# Mutations in a minibinder against Kingella DMP19

The target was the DNA mimic protein DMP19 C-terminal domain-containing protein from Kingella.

Target sequence: MEHKIAAERVNRLFTHCLEQLEQHAATTSPRLSGAQNALLAYLRLDKIAEDEGFAMLIALGYGEELLCDQFAEQLATWGVPVLPDIVLQARGLYRELGAAIGQHGDAATVREAFPQFAVVDEWYFMECEEIFLKVYNYVRGHFDEFVGLLDFQDA

Starting binder: MTKEELLEELEETKEEVKEEFKEEIEALAKKAEEGEIDDEEIEEELEEIIFEYTRLIYKIDILMRFLKAALQR

Folding the sequences together gives this model.
């Protein structure tokens, strides 16, 4: 598909911005609100789950942060369908298998070694487009809850 | 990259997305005119093109809104 050039540029700019957010959060400033943290968690989950899968999300060290009750509850509060259930099911797998997955590997190797995650990976793939629209519409309609997300100083 | 530079890049990228969308629609129309795909395939491919490019525009617009807000504050 010849249209991938624009998608690659959008992804690069989004990744750049997400990396700056992550660096800001790690070096401390006034803490992000619950809503802002949930949006950041969604953006990170969406990028990893879409490209690499939930086992890789755990291998990268995000299991505790992203696969938690607090994140699922916030998404449900926004009226986002399905993703809260996916997060909780993935959390169950994380509790069972997280130690065995470790913190390294590539996506293909991890996915093959831990096929238990195929169900949540397929579930997310089937639902991710509707989930995106619901998150987008919530943020757009409640922008005041999120507006300060990028208020950090430029590097 | 500063927020102003990122905003400028997003505006340029948005125009590129629109241009690619037009090119994809023109390519699909050419296939249809030449009889390379049937009506069901046209509808499916068109829906995929529209959704994909709409998603890219949504991502750009929301990021630009956050950046503009940060620059005003």
């Amino acid at each position: 598909m010849e249209h991938k050039i624009a998608a690659e540029r959008v992804n690069r700019l989004f990744t750049h911005c997400l990396e700056q957010l992550e660096q800001h959060a790690a070096t401390t400033s006034p803490r992000l609100s619950g809503a802002q943290n949930a949006l950041l968690a969604y953006l990170r989950l969406d990028k990893i789950a879409e490209d690499e899968g939930f086992a890789m999300l755990i291998a990268l060290g995000y299991g505790e942060e992203l696969l938690c009750d607090q994140f699922a509850e916030q998404l449900a509060t926004w009226g986002v369908p399905v993703l809260p259930d996916i997060v909780l099911q993935a959390r169950g797998l994380y509790r069972e298998l997280g130690a065995a997955i470790g913190q390294h590997g590539d996506a293909a190797t991890v996915r093959e070694a831990f096929p238990q995650f195929a169900v949540v990976d397929e579930w997310y793939f089937m639902e991710c487009e509707e989930i995106f629209l619901k998150v987008y519409n919530y943020v757009r309609g409640h922008f005041d809850e999120f507006v300060g997300l990028l208020d950090f100083q430029d590097a | 990259m500063t927020k102003e530079e990122l905003l400028e890049e997003l505006e340029e990228t948005k125009e590129e997305v629109k241009e690619e969308f037009k090119e994809e629609i023109e390519a699909l129309a050419k296939k249809a005119e030449e009889g390379e795909i049937d009506d069901e395939e046209i509808e499916e491919e068109l829906e995929e093109i529209i959704f994909e490019y709409t998603r890219l525009i949504y991502k750009i617009d929301i990021l630009m809104r956050f950046l503009k807000a940060a620059l005003q504050r």

All structures and binding effects here are model predictions, and experiments might show something different.

## Step 1: L6->Y

The binder mutation L6->Y was expected to leave affinity about the same. In the first helix, leucine had rested against the target's L13. Tyrosine instead lay against H16 and C17 and hydrogen-bonded to H16 and Q20, apparently an even trade. The starting binder remained the parent sequence for the next step.

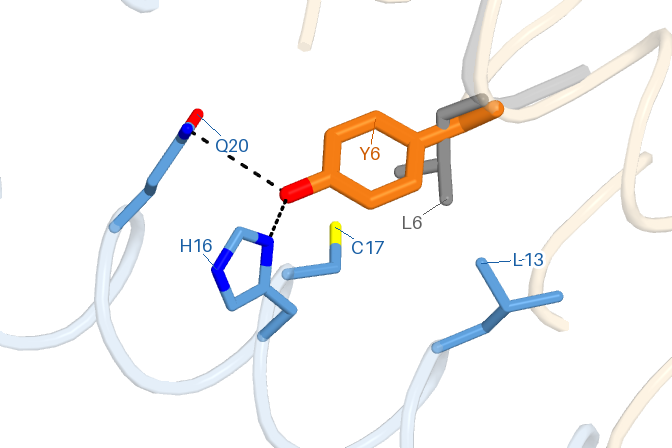
L6->Y is shown with target residues L13, H16, C17 and Q20, with the old side chain gray, the new one orange and the target's residues blue. Here and below, any dashes link polar atoms that lie close in one sampled model; the text goes by what most predictions agree on, which may be fewer bonds.

## Step 2: T54->S

T54->S, in the binder's second helix, was expected to reduce affinity. Neither side chain held a steady contact with the target. Elsewhere, the binder's K3 lost a hydrogen bond to the backbone of target L150, while K3 and L6 gained some packing. The contacts offered no clear explanation, and the mutation was dropped.

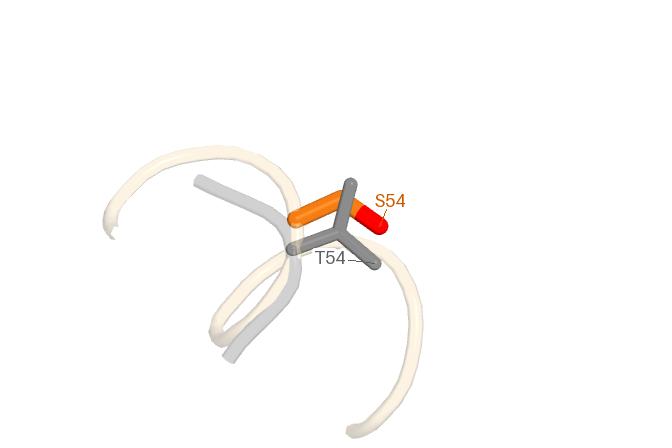
T54->S is shown with no target residue close enough to be drawn.

## Step 3: K3->R and R73->N

Together, K3->R and R73->N were expected to reduce affinity sharply. K3 had hydrogen-bonded to the backbone of the target's L150 and F152 and formed a salt bridge with D154. Arginine paired with target D151 and D154 but lost the hydrogen bonds. At the binder's other end, asparagine gave up R73's packing and salt bridge with D151. Either loss could have mattered, and neither mutation was kept.

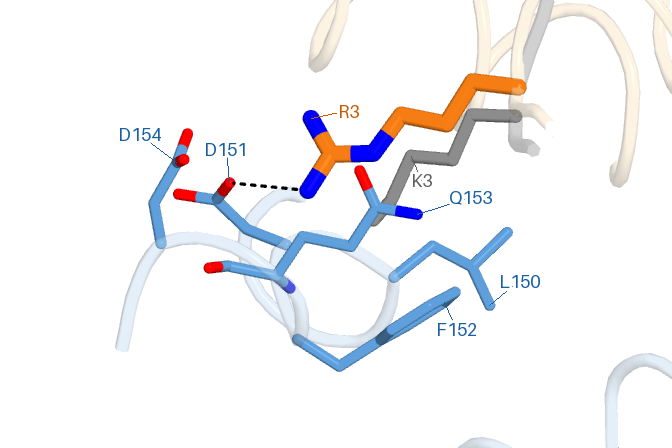
K3->R is shown with the target's L150, D151, F152, Q153 and D154.

## Step 4: K59->L and R73->F

Lower affinity was expected from K59->L with R73->F. The long lysine in the second helix had lain across the target's V10, F14 and F132, whereas leucine reached only F132. Phenylalanine at 73 made no steady contact, forfeiting the salt bridge to target D151. Greater hydrophobicity apparently did not make up for lost reach and charge, and the parent sequence stood.

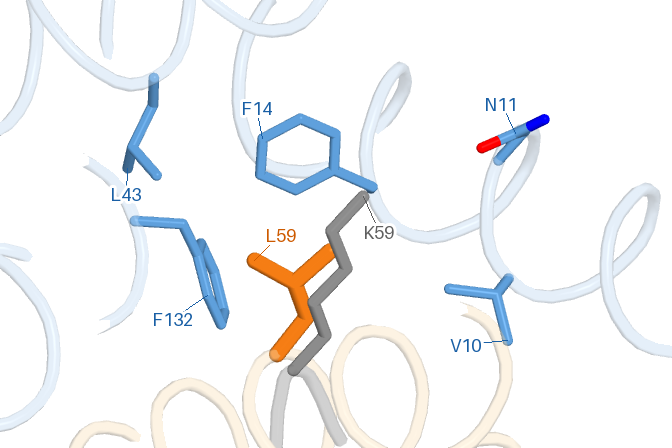
K59->L is shown among target residues V10, N11, F14, L43 and F132.

## Step 5: E16->L

E16->L was expected to enhance affinity. The glutamate, midway along the first helix, had packed against the target's R9 and formed a salt bridge with it. Leucine turned to I5 and A6 instead, and the binder's E52 gained a salt bridge to target K4. Covering that nonpolar patch was probably worth more than the old ion pair, especially as binder E9 already paired with R9. This variant became the parent sequence.

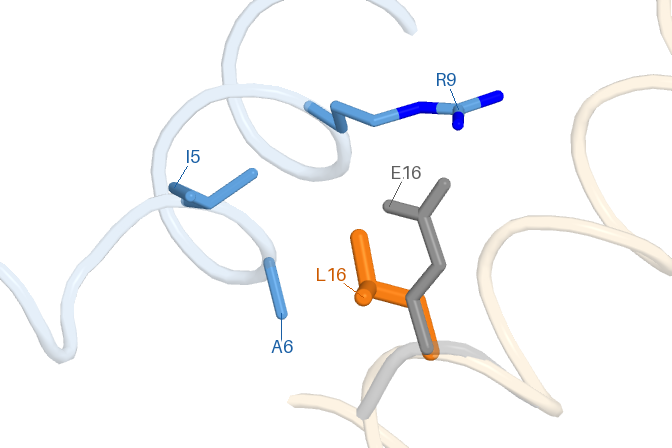
E16->L is shown beside the target's I5, A6 and R9.

## Step 6: Y58->A and L63->A

The pair Y58->A and L63->A was expected to reduce affinity. Alanine at 58 still touched the target's F132 and Y136 but lost L133, and alanine at 63 kept F14 but lost C17. The binder's R55 also lost its salt bridges to target D46 and E50. The small side chains probably left this hydrophobic surface underfilled. Both mutations were discarded.

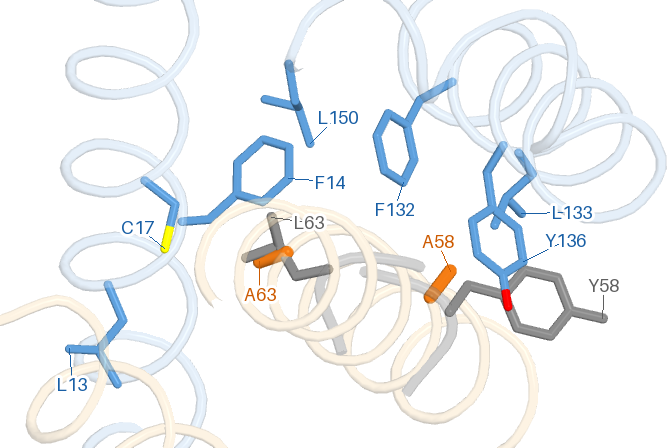
Y58->A and L63->A are shown with target residues L13, F14, C17, F132, L133, Y136 and L150.

## Step 7: E9->Q, T54->S and R55->K

Combining E9->Q, T54->S and R55->K was expected to enhance affinity. Glutamine stayed against the target's L13 but gave up salt bridges to R9 and R12. Lysine retained the arginine's contacts with target E50 and F132, though not D46, and serine had no steady partner. These contacts did not explain the gain. T54->S had been unfavorable alone in an earlier background, so the benefit may have come from its companions. All three entered the parent sequence.

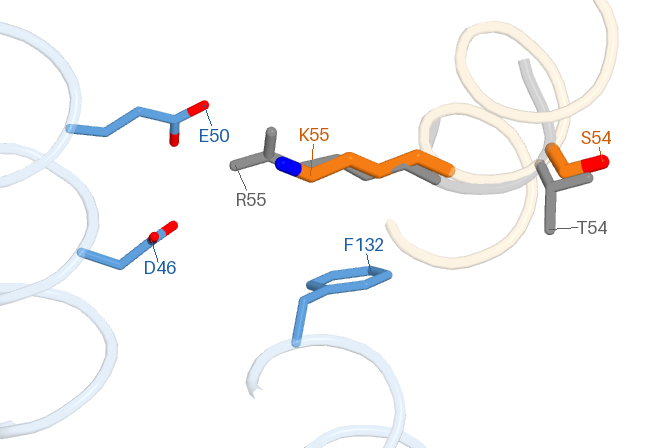
R55->K and T54->S are shown with the target's D46, E50 and F132.

## Step 8: I62->L

Little change in affinity was expected from I62->L. Both isomers packed against the target's Y136 and V139, suggesting that either branching pattern suited this spot in the second helix. Elsewhere, binder L16 picked up target R9, while binder E4 came near the like-charged target D154. The parent sequence kept isoleucine.

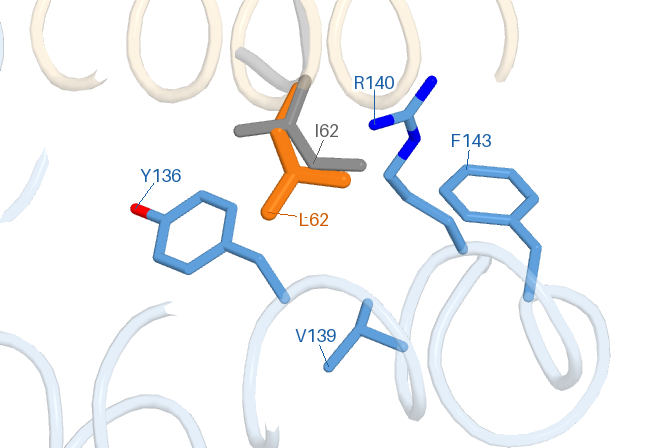
I62->L is shown with target residues Y136, V139, R140 and F143.

## Step 9: K55->V, I62->V and L67->I

K55->V, I62->V and L67->I were together expected to reduce affinity greatly. Valine at 55 still met the target's F132 but could not form a salt bridge with E50. Valine at 62 lost target V139, and isoleucine at 67 left L150, only grazing C17 and F152. All three residues were also beta-branched, which may have strained the second helix. The set was not carried forward.

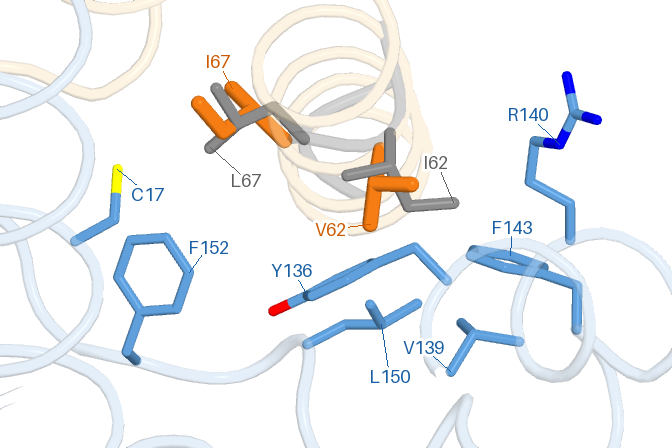
I62->V and L67->I are shown with the target's C17, Y136, V139, R140, F143, L150 and F152.

## Step 10: T2->S, K59->Y and R65->M

A large reduction in affinity was expected for T2->S, K59->Y and R65->M. Tyrosine kept the target's F14 and F132 and hydrogen-bonded to D46, but lost V10 and removed a positive charge near acidic residues. Methionine exchanged a hydrogen bond to the backbone of target R140 for packing against that residue. Serine lost only a faint contact with target D154. The loss could not be assigned to one mutation, and the parent sequence was retained.

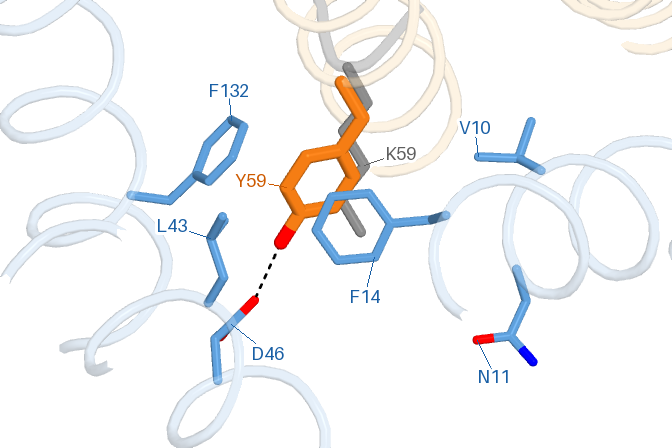
K59->Y is shown among target residues V10, N11, F14, L43, D46 and F132.

## Step 11: K3->A

On its own, K3->A was expected to reduce affinity sharply. Lysine had packed on the target's L150, hydrogen-bonded to the F152 backbone, and held D154 through both a backbone hydrogen bond and a salt bridge. Alanine merely rested on F152, and binder A70 also lost target L150. Lysine therefore seemed to fasten the target's C-terminal tail, and it stayed in the parent sequence.

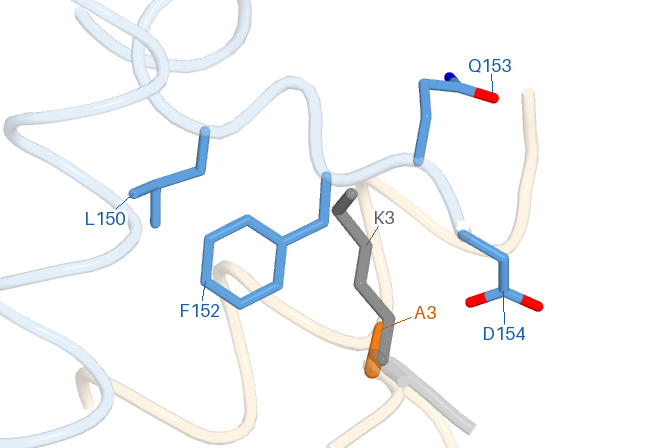
K3->A is shown with the target's L150, F152, Q153 and D154.

## Step 12: L10->A

L10->A was expected to have little effect on affinity. Leucine had packed against the target's L13, which alanine hardly reached. Binder L6 and Q9 lost that residue too, while binder M1, L6 and T13 gained contacts with target Q20, H16 and V10, respectively. The first helix apparently compensated, but with no gain the mutation was not adopted.

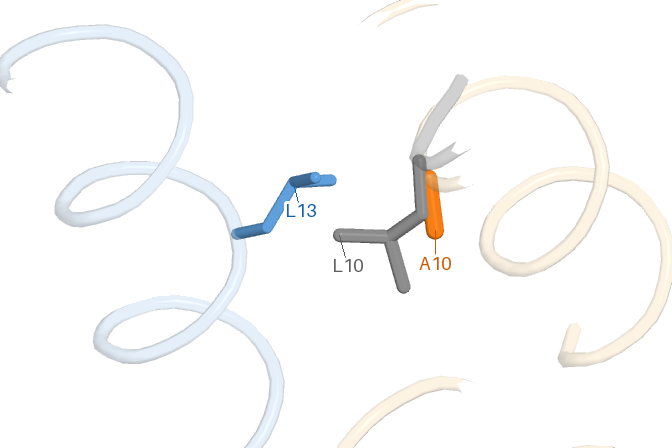
L10->A is shown next to the target's L13.

## Step 13: T2->Q, F66->W and R73->H

Much lower affinity was expected with T2->Q, F66->W and R73->H. F66 had occupied a hydrophobic pocket formed by the target's V139, F143, F146, V147, L149 and L150. Tryptophan kept only F143 and L150 of these and reached toward L21, L39 and L43, suggesting that the larger ring sat differently. Histidine touched target D151 without the salt bridge, and glutamine had no steady partner. Binder K3 also lost part of its hold on the target's tail. None of the mutations was kept.

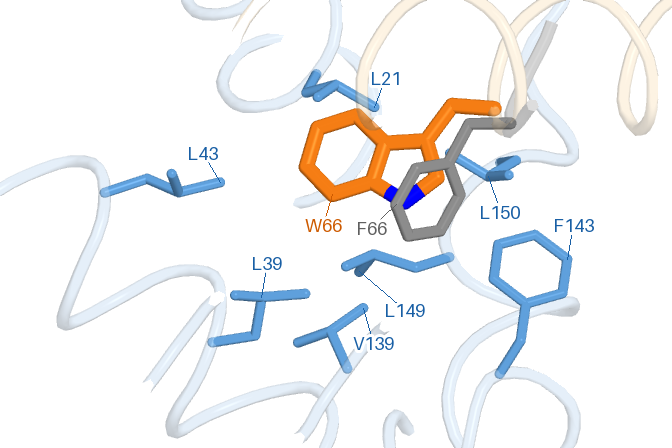
F66->W is shown among target residues L21, L39, L43, V139, F143, L149 and L150.

## Step 14: L6->E and Y53->M

L6->E with Y53->M was expected to reduce affinity severely, and no reliable bound structure emerged. L6 had packed against the target's L13 and C17, while Y53 had only brushed H3. Placing a charge where leucine and tyrosine had both been tolerated was a plausible cause, though the new contacts could not be judged. The parent sequence was unchanged.

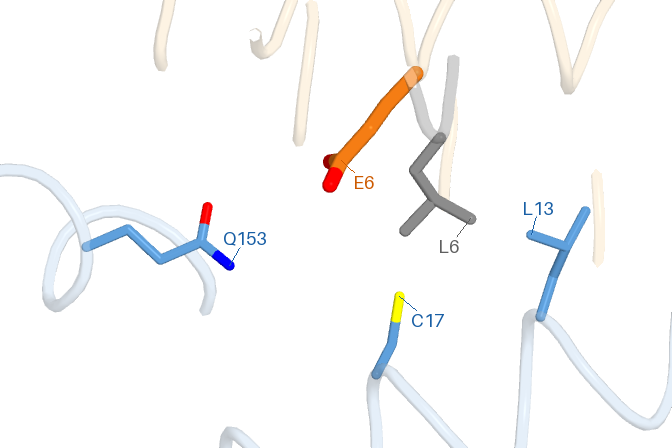
L6->E is shown with the target's L13, C17 and Q153.

## Step 15: Q9->N, F51->L and L56->F

The combination of Q9->N, F51->L and L56->F was expected to reduce affinity. Asparagine preserved the contact with target L13. Leucine at 51 lost target L133 and scarcely reached E129, while phenylalanine at 56 kept A7 and V10 but lost A6. The ring may have fitted less well against these small residues, although its effect was not isolated. The set was dropped.

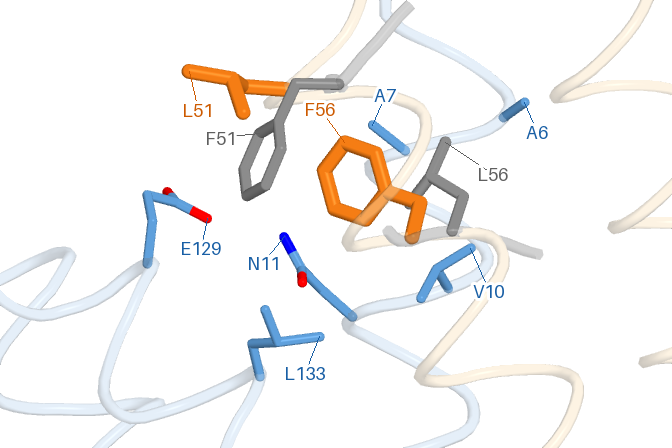
L56->F and F51->L are shown with target residues A6, A7, V10, N11, E129 and L133.

## Step 16: E20->W, R65->A and L67->P

E20->W, R65->A and L67->P were expected to reduce affinity drastically, leaving the binder's placement uncertain. E20 and R65 had hydrogen-bonded to the backbone of target A6 and R140, respectively, and L67 had packed on target L150. The replacements were unlikely to preserve those bonds, and proline may have broken the second helix. The parent sequence stood.

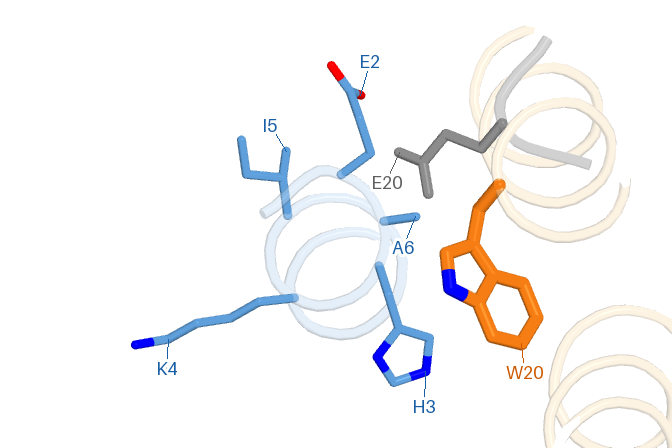
E20->W is shown with the target's E2, H3, K4, I5 and A6.

## Step 17: F51->N and R65->M

Enhanced affinity was expected from F51->N with R65->M. Asparagine kept the contact with target E129 but lost L133. Methionine gave up the hydrogen bond to the target's R140 backbone and spread across Y136, V139, R140 and F143, a largely nonpolar surface suited to a flexible hydrophobic chain. It had packed less widely in step 10, so its value may have depended on context, and asparagine may also have contributed. Both mutations joined the parent sequence.

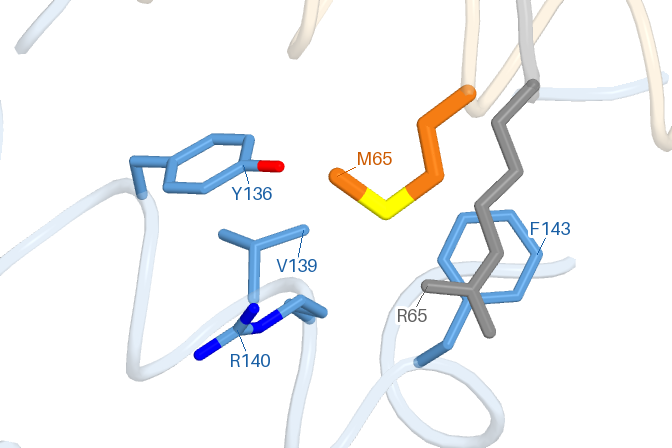
R65->M is shown against target residues Y136, V139, R140 and F143.

## Step 18: I62->P

I62->P was expected to reduce affinity by a large margin. Isoleucine had packed on the target's F132 and Y136, and proline kept only Y136. Further along the helix, binder N51 lost target E129, and binder K55 lost its salt bridges to target D46 and E50. These distant losses suggested that proline, which lacks a backbone amide hydrogen, had distorted the helix. It was not adopted.

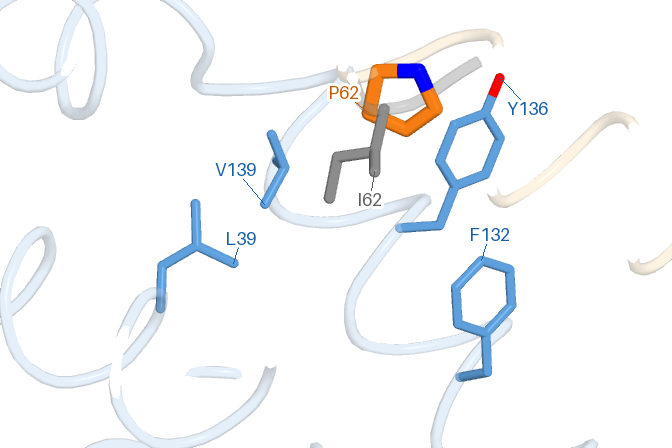
I62->P is shown with the target's L39, F132, Y136 and V139.

## The final design

The best design came from step 17 and carried E9->Q, E16->L, F51->N, T54->S, R55->K and R65->M. It was expected to have much higher affinity than the starting binder, and its interface was predicted with confidence.

Final binder: MTKEELLEQLEETKELVKEEFKEEIEALAKKAEEGEIDDEEIEEELEEIINEYSKLIYKIDILMMFLKAALQR

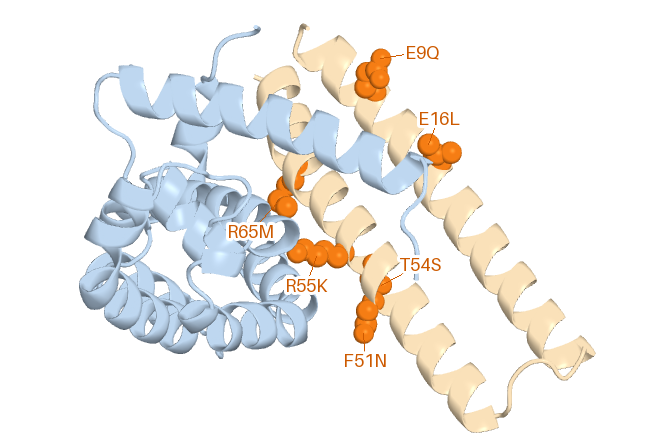
The final complex is shown with the target pale blue, the binder pale orange and the side chains that differ from the start as orange spheres.

## What this target wants from a binder

The predictions favored an intact second helix with a hydrophobic face. Binder F66 filled the pocket around target F143 and L150, Y58 covered target F132 and L133, and L63 covered target F14 and C17. Position 62 accepted isoleucine or leucine against target Y136, and methionine at 65 could extend that packing. On the first helix, leucine at 16 was favored over glutamate beside target I5 and A6, while tyrosine at 6 and alanine at 10 were tolerated.

They also favored positive side chains facing the target's acidic residues. The clearest case was binder K3, at target F152 and D154. Binder K55 near target D46 and E50, K59 lying across target V10, F14 and F132 while pairing with E50, and R73 at target D151 had support only from combined mutations.

The predictions argued against proline in the second helix and against trimming K3 to alanine. Less certainly, they disfavored glutamate at 6, tryptophan at 66, alanines at 58 and 63, and loss of the positive charge at 55, 59 or 73.